The target is a GTP-binding protein from the Asgard group.

Target sequence: MSESTKPSKPKKIAKILIMGLDNSGKTSILLSLQKSVNQKKINLLTYYSLKPTPGLNIISIDKQDTRFNIWELGGQQQYRDEYLQDLEKYIQETSKFIYVIDVQDIDRYVEALQYFEDIFKHFNEQDRKKIQLSIFLHKFDPGLDEEPNFSYKTVSTRLTDKISSMIPSDVNYNIFKTTIYTIFEKKLLESVSDEFFTIL

Starting nanobody, numbered sequentially along the chain: QVQLVESGGGMVQPGGSLRLSCAASGFTFSYYAMSWVRRAPGKGPEWVSYIFRSWNVGIYADSVKGRFTISRDNAKNTLYLQMNSLKPEDTALYYCARFMYDGVLVIDYWGQGTQVTVSS

The two are predicted to dock like this:
Amino acid sequence: MSESTKPSKPKKIAKILIMGLDNSGKTSILLSLQKSVNQKKINLLTYYSLKPTPGLNIISIDKQDTRFNIWELGGQQQYRDEYLQDLEKYIQETSKFIYVIDVQDIDRYVEALQYFEDIFKHFNEQDRKKIQLSIFLHKFDPGLDEEPNFSYKTVSTRLTDKISSMIPSDVNYNIFKTTIYTIFEKKLLESVSDEFFTIL
Amino acid sequence: QVQLVESGGGMVQPGGSLRLSCAASGFTFSYYAMSWVRRAPGKGPEWVSYIFRSWNVGIYADSVKGRFTISRDNAKNTLYLQMNSLKPEDTALYYCARFMYDGVLVIDYWGQGTQVTVSS
């Protein structure tokens, strides 16, 4: 069959890998994205009843010319240990890596940063050229930055500057603040969706 | 030259089963993620399933989950699709496809397809 008679191509496939500690809010971000367009009412009680994700969860969302396969990796220690032992298997053919940090969980910042570093060092030079990287500072609720422990300077010193020091200057990445309260403002929810689905 | 040759299609009654095969040549098969894509009459192409090169996990369209199983035999350079509990809406031309990965997965080579027809 000649090139001119081939069927039109199906959508591209993009894999989004989401990692982070348990209770970092990975599942709440996904719930917001899945419900935002198709659900007019989103119940905050549903967010509070979410349980830890056991192991690997994969969902698909179609946007424009791309099918996004979203891999949510559960963040409990036993699963993190399993992932790190064979991480190449999970990071293959990834289009975007999202690392989620619970901003309010100060006691585990060091643990969250160590886990990020352990993951990121497995991204070889070719992966870094092909994979979009985003750090989600989640649970950055309205007004939180007015508290001393969560001022811009404090968060920069404890988290963002340390993240930046782990990432080579030639790697493009974004640090993005988010919260479940985006469900009350369409514009904010759209910005979460835009950041989540942006790939290279 | 990259070649992908599908086989195993045919006519089957609803509830029946078929097993599609795709013989691959002209490239190192084990280095590539592979896919089955179908085109029903009057419709655009639809992803049916795809499989990673080194992890034996298939990803499936919702319409086929639980009924279809993708697999590969890297020693035989062959991709398979086991189709069970077939429905009339599964009627389509089924293509074997190879993925190119460059930040996203995009099909760079197709076979000619094998016809599956499900009718009573």

Every structure and outcome here is computed, and none is measured.

Trial 1 makes S54D and I59L in CDR2, and with both in place the binder is predicted to bind about as well as the start. Asp54 keeps serine's hydrogen bond to target Gln92, while Leu59 stays against target Ile58 and also reaches Asn69. Both seem to do much the same job as before, and the start remains the running best.

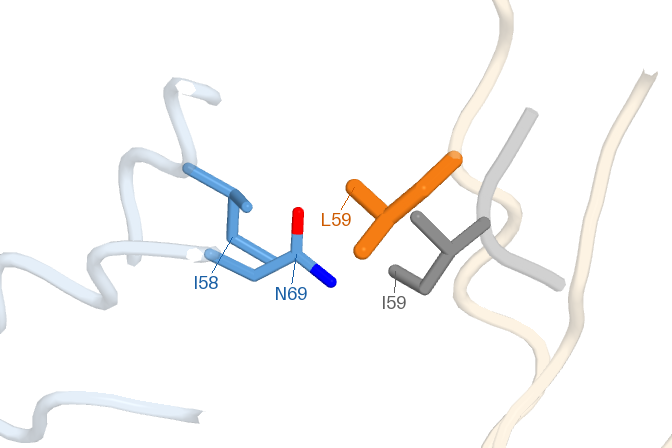
I59L is shown with the old side chain gray, the new one orange, and target Ile58 and Asn69 blue. Dashes in these pictures mark polar contacts in a single prediction; a bond that most other predictions lack is treated as absent in the text.

Trial 2 pairs S54G in CDR2 with F99L in CDR3, which seems to help predicted binding. Position 54 gives up its hydrogen bond to target Gln92, and position 99 its packing against target Ile13. However, binder Arg53 gains a salt bridge to target Glu88 and a backbone hydrogen bond to Gln92, and binder Val104 meets target Lys12. Glycine may let CDR2 settle differently, though neither substitution can be credited alone. Both are carried forward.

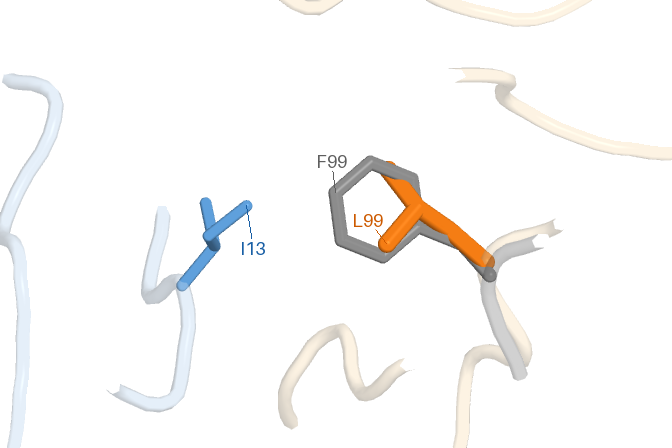
F99L is shown beside target Ile13.

Trial 3 makes R53N and W55V in CDR2, and against the running best its modelled hold is firmer. Asn53 trades arginine's contacts, including salt bridges to target Glu88 and Glu93, for a backbone hydrogen bond to Glu93. Val55 still lies against target Trp71, Lys89 and Tyr90. Binder Phe52, Gly54 and Val57 gain contacts with target Asn69, Gln92 and Ile58 respectively, while some framework packing on target Pro7 is lost. The smaller pair may seat CDR2 more closely, and both are kept.

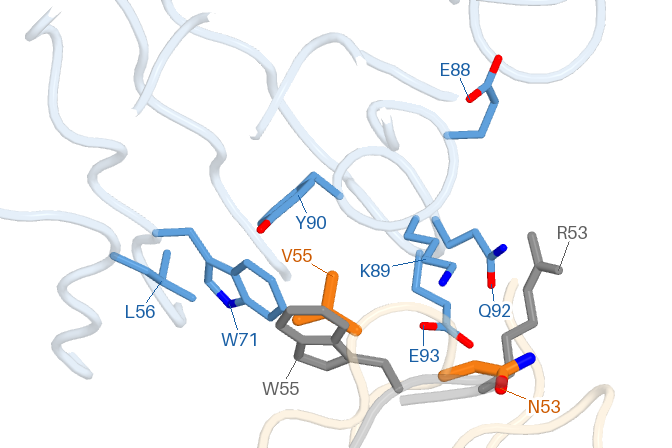
W55V and R53N are shown among target Trp71, Glu88, Lys89, Tyr90, Gln92 and Glu93.

With N53K in CDR2 and L105I in CDR3, the binder of trial 4 is expected to bind far worse. Lys53 keeps the backbone hydrogen bond to target Glu93 and adds packing there. Ile105 preserves the backbone pairing and packing with target Ile13 but loses Glu93, and binder Phe52 loses target Asn69. Isoleucine's branch near the backbone may fit poorly, but lysine could share the blame. Neither is kept.

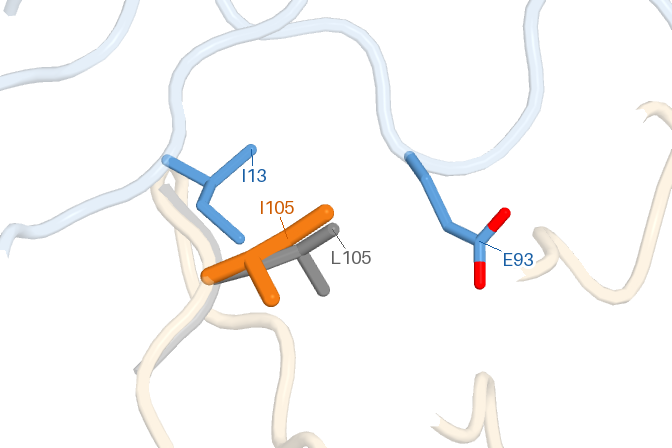
L105I is shown with target Ile13 and Glu93.

Trial 5, N53Y alone, seems to hurt predicted binding. The tyrosine rests against target loop residues Gln92 and Glu93 and retains the backbone hydrogen bond, but binder Gly54 loses its bond to Gln92 and binder Ile59 leaves target Asn69. The ring may win its contacts by displacing the rest of CDR2. Asn53 stays.

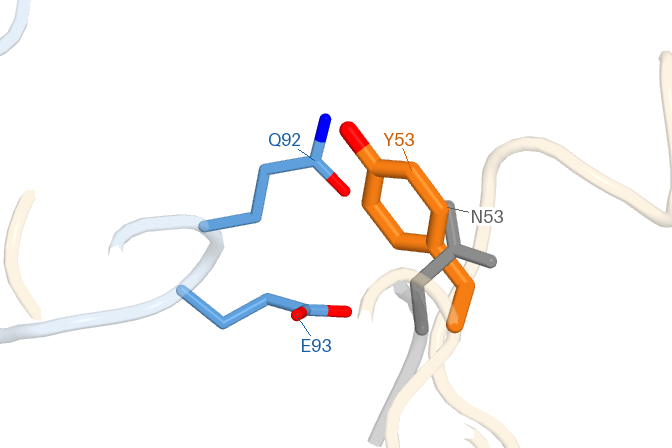
N53Y is shown next to target Gln92 and Glu93.

Trial 6 places G103F in CDR3, and the computed hold is far looser than the running best's. Gly103 hydrogen-bonds through its backbone to target Ser95, whereas the variant cannot be placed reliably on the target. Such a close backbone approach probably leaves little room for a ring, so glycine is retained.

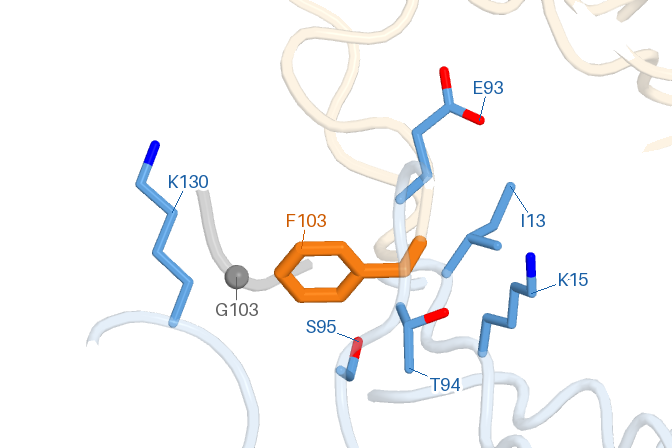
G103F is laid onto the earlier pose near target Glu93, Thr94, Ser95 and Lys130.

With F52R in CDR2, trial 7 is predicted to bind far worse. Phe52 lies against Lys15, Asn69 and Trp71 on the target's strands, and the arginine variant has no dependable binding geometry. A likely cost is exchanging aromatic packing for a positive charge near Lys15. Phe52 stays.

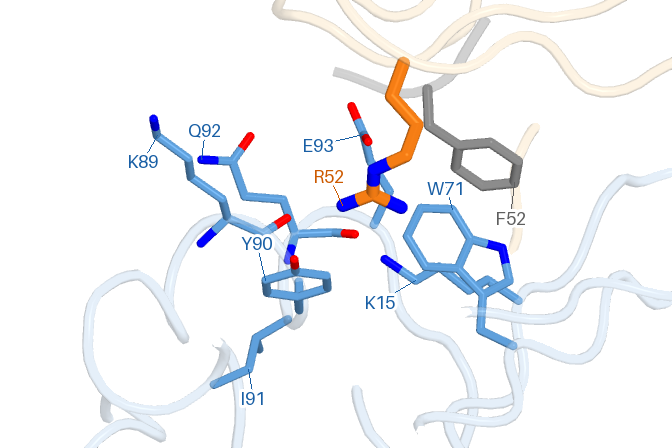
F52R is overlaid on the earlier pose with target Lys15, Trp71, Tyr90 and Glu93.

Trial 8 combines Y101L and L105V in CDR3, which appears to hurt modelled binding severely. Tyr101 contacts target Glu93, Thr94 and Lys130 and hydrogen-bonds to the Thr94 backbone, while Leu105 sits against target Ile13 and Glu93. The variant's placement is uncertain. Leucine lacks tyrosine's hydroxyl and valine has less reach than leucine, so either change could matter. Both are dropped.

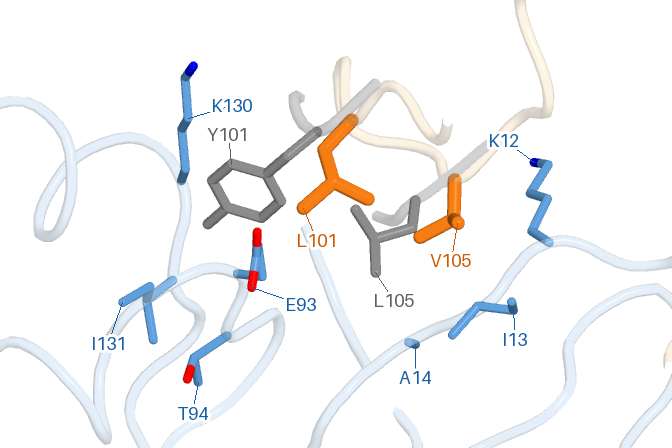
Y101L and L105V are laid onto the earlier pose beside target Ile13, Glu93, Thr94 and Lys130.

Trial 9 joins A33W in CDR1 to L105I, and its predicted grip is much looser than the running best's. Ala33 only grazes target Glu93, which binder Leu105 also contacts, and no trustworthy arrangement emerges for the variant. Tryptophan may crowd that spot, but L105I, shared with trial 4, is also suspect. The running best stands.

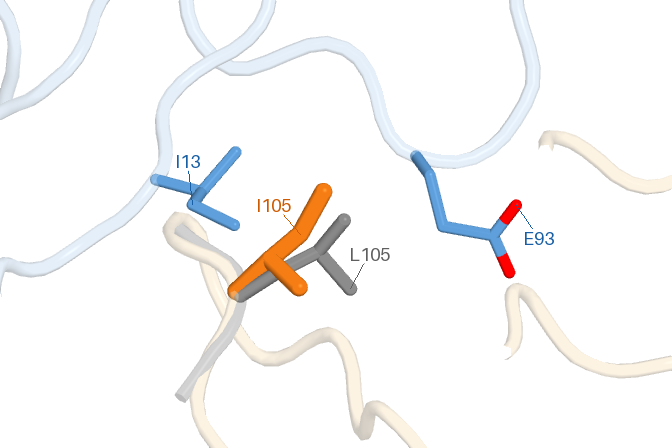
L105I is drawn alongside target Ile13 and Glu93.

With F52Y and L105I in place, trial 10 is expected to bind far worse. The complex is too uncertain to show whether position 52 still meets target Trp71, or position 105 target Ile13. An added hydroxyl could be awkward to bury, but the accompanying L105I prevents a verdict on tyrosine itself. Neither substitution goes forward.

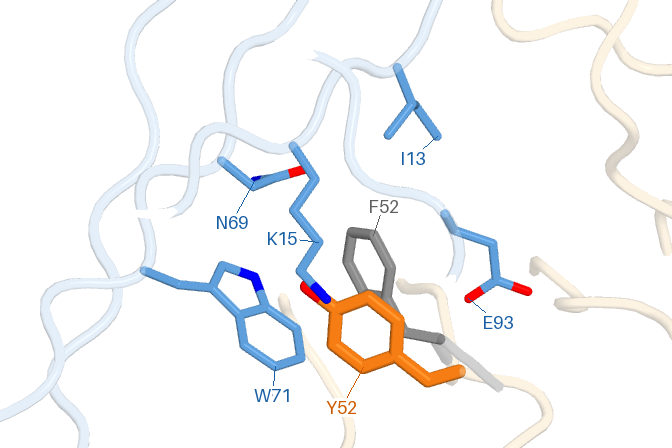
F52Y is superimposed on the earlier pose near target Lys15, Asn69 and Trp71.

Trial 11, Y50K with I59H in CDR2, looks very damaging to predicted binding. Tyr50 covers target Ile13, Arg67 and Asn69 and hydrogen-bonds to Asn69, while Ile59 touches target Ile58 and Asn69. The variant finds no convincing position. Lysine near Arg67 may be repelled, and histidine may be too polar a partner for Ile58. Both are discarded.

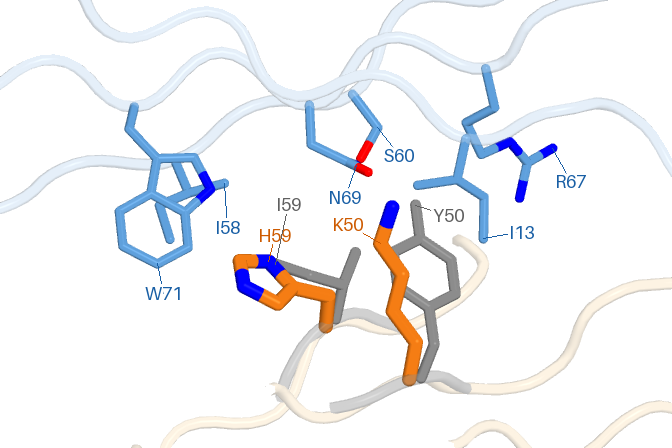
Y50K and I59H are laid onto the earlier pose with target Ile13, Ile58, Arg67 and Asn69.

Trial 12 makes V55Y, and judged against the running best the modelled hold is far looser. Val55 sits where target Trp71 meets the helical Lys89 and Tyr90, and the tyrosine's contacts cannot be assigned with confidence. Tryptophan occupied this position earlier, so size alone is an incomplete explanation. The hydroxyl, or the altered seating of CDR2 since trial 3, may matter. Val55 remains.

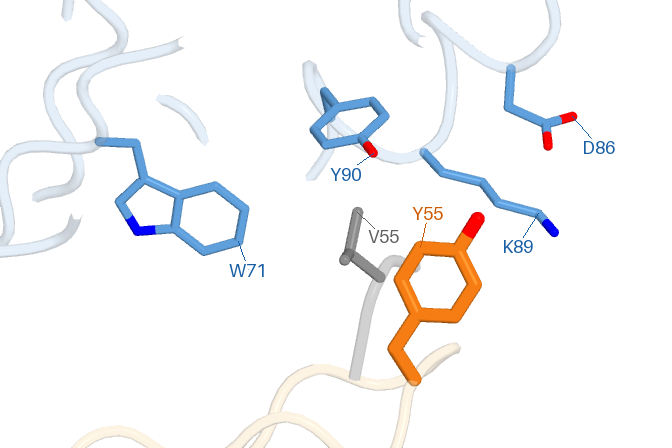
V55Y is overlaid on the earlier pose among target Trp71, Asp86, Lys89 and Tyr90.

With F52E and I59W, the binder of trial 13 is computed to bind far worse. Both original side chains offer nonpolar surface to the target's strands, and the variant lacks a reliable docked position. Glutamate probably replaces a ring poorly against target Trp71, and tryptophan may be too bulky beside target Ile58, though the effects cannot be separated. Neither is adopted.

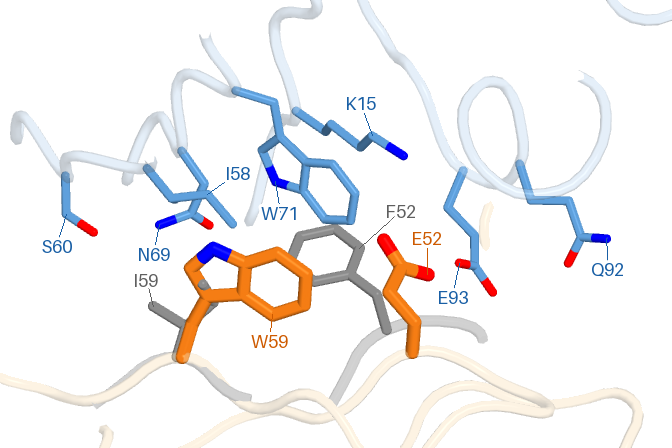
F52E and I59W are laid onto the earlier pose near target Lys15, Ile58, Asn69 and Trp71.

Trial 14, F52T alone, seems to hurt predicted binding greatly. Thr52 still touches target Trp71 but no longer reaches Lys15 or Asn69, and binder Asn53 loses its backbone hydrogen bond to target Glu93. Together with F52R, this suggests that the site needs a broad nonpolar face. Phe52 is retained.

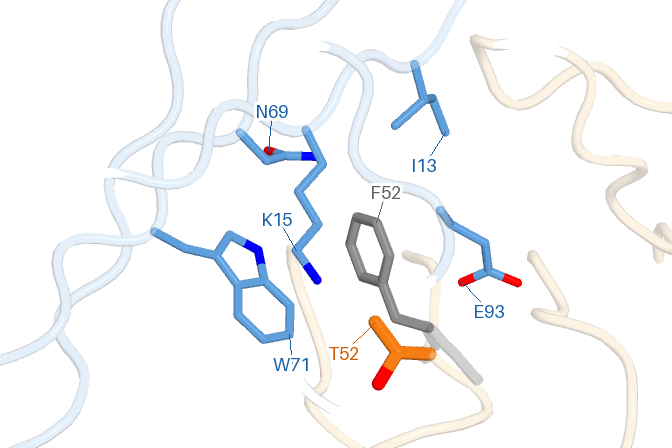
F52T is shown with target Lys15, Asn69, Trp71 and Glu93.

Trial 15 makes Y31N in CDR1, and its predicted hold is firmer than the running best's. Neither tyrosine nor asparagine makes a persistent contact with the target, so the contacts do not explain the gain. The substitution is carried forward.

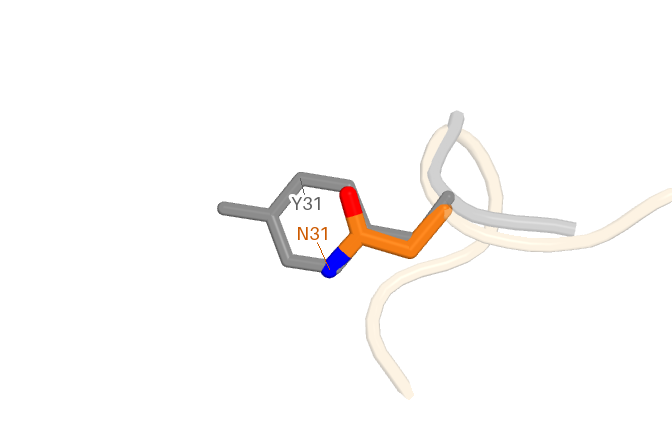
Y31N is shown with no target residue near enough to draw.

With G103Q and V104S in CDR3, trial 16 is predicted to bind far worse. Gly103 bonds to target Ser95, and Val104 lightly brushes target Lys12, Ile13, Ala14, Ser95 and Ile199. How the variant sits is unresolved. Losing glycine would fit the result for G103F, although the polar serine may contribute. Neither is kept.

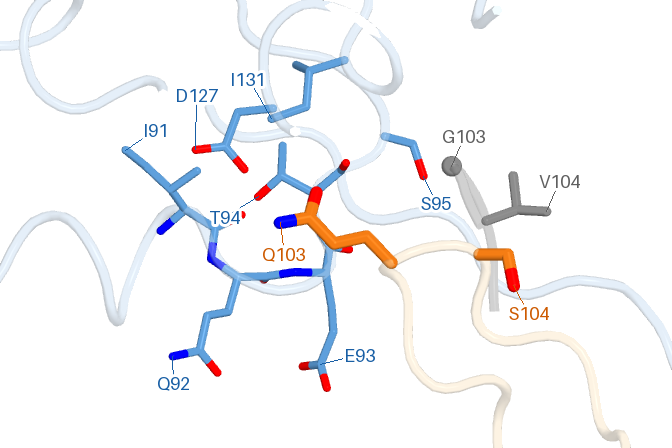
V104S and G103Q are laid onto the earlier pose near target Glu93, Thr94, Ser95 and Ile131.

The best design overall is that of trial 15, carrying Y31N, R53N, S54G, W55V and F99L. It is predicted to bind far better than the start, with a confidently modelled interface.

Final sequence: QVQLVESGGGMVQPGGSLRLSCAASGFTFSNYAMSWVRRAPGKGPEWVSYIFNGVNVGIYADSVKGRFTISRDNAKNTLYLQMNSLKPEDTALYYCARLMYDGVLVIDYWGQGTQVTVSS

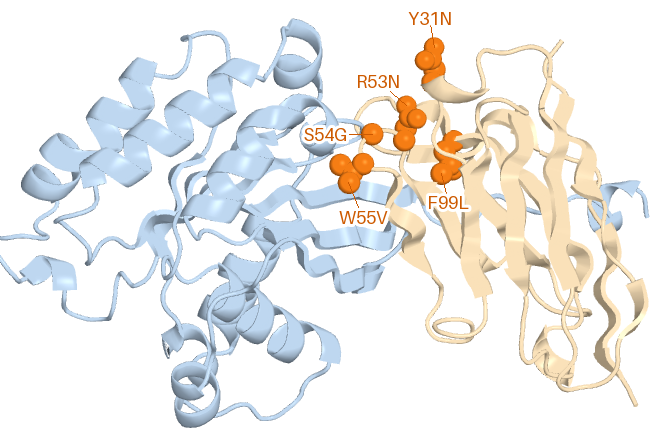
The whole final complex is shown with the target pale blue, the binder pale orange, and side chains that differ from the start as orange spheres.

The predictions favor a binder that covers the target's strands with uncharged aromatic and aliphatic side chains. Phe52 has the clearest support, while the case for Tyr50 and Ile59 rests on paired substitutions, and leucine appears tolerable at 59. Beside them, the compact Asn53, Gly54 and Val55 are favored, with backbone hydrogen bonds to target Gln92 and Glu93 and valine against Trp71 and the helix.

In CDR3, they favor Gly103 at target Ser95 and, on paired evidence only, Tyr101 at target Thr94 and Leu105 along target Ile13. Binder Asp102 forms a salt bridge with target Lys130, and framework residues including Trp47 and Trp110 rest on target Pro10, though no trial tests these positions. Binder Asn31 is preferred to tyrosine for no evident reason.

The predictions argue against charged or small residues at binder position 52, tyrosine at 53 or 55, and bulk at 103. Isoleucine or valine at 105 also deserves caution: every variant carrying one ranks far worse, although neither is tried alone.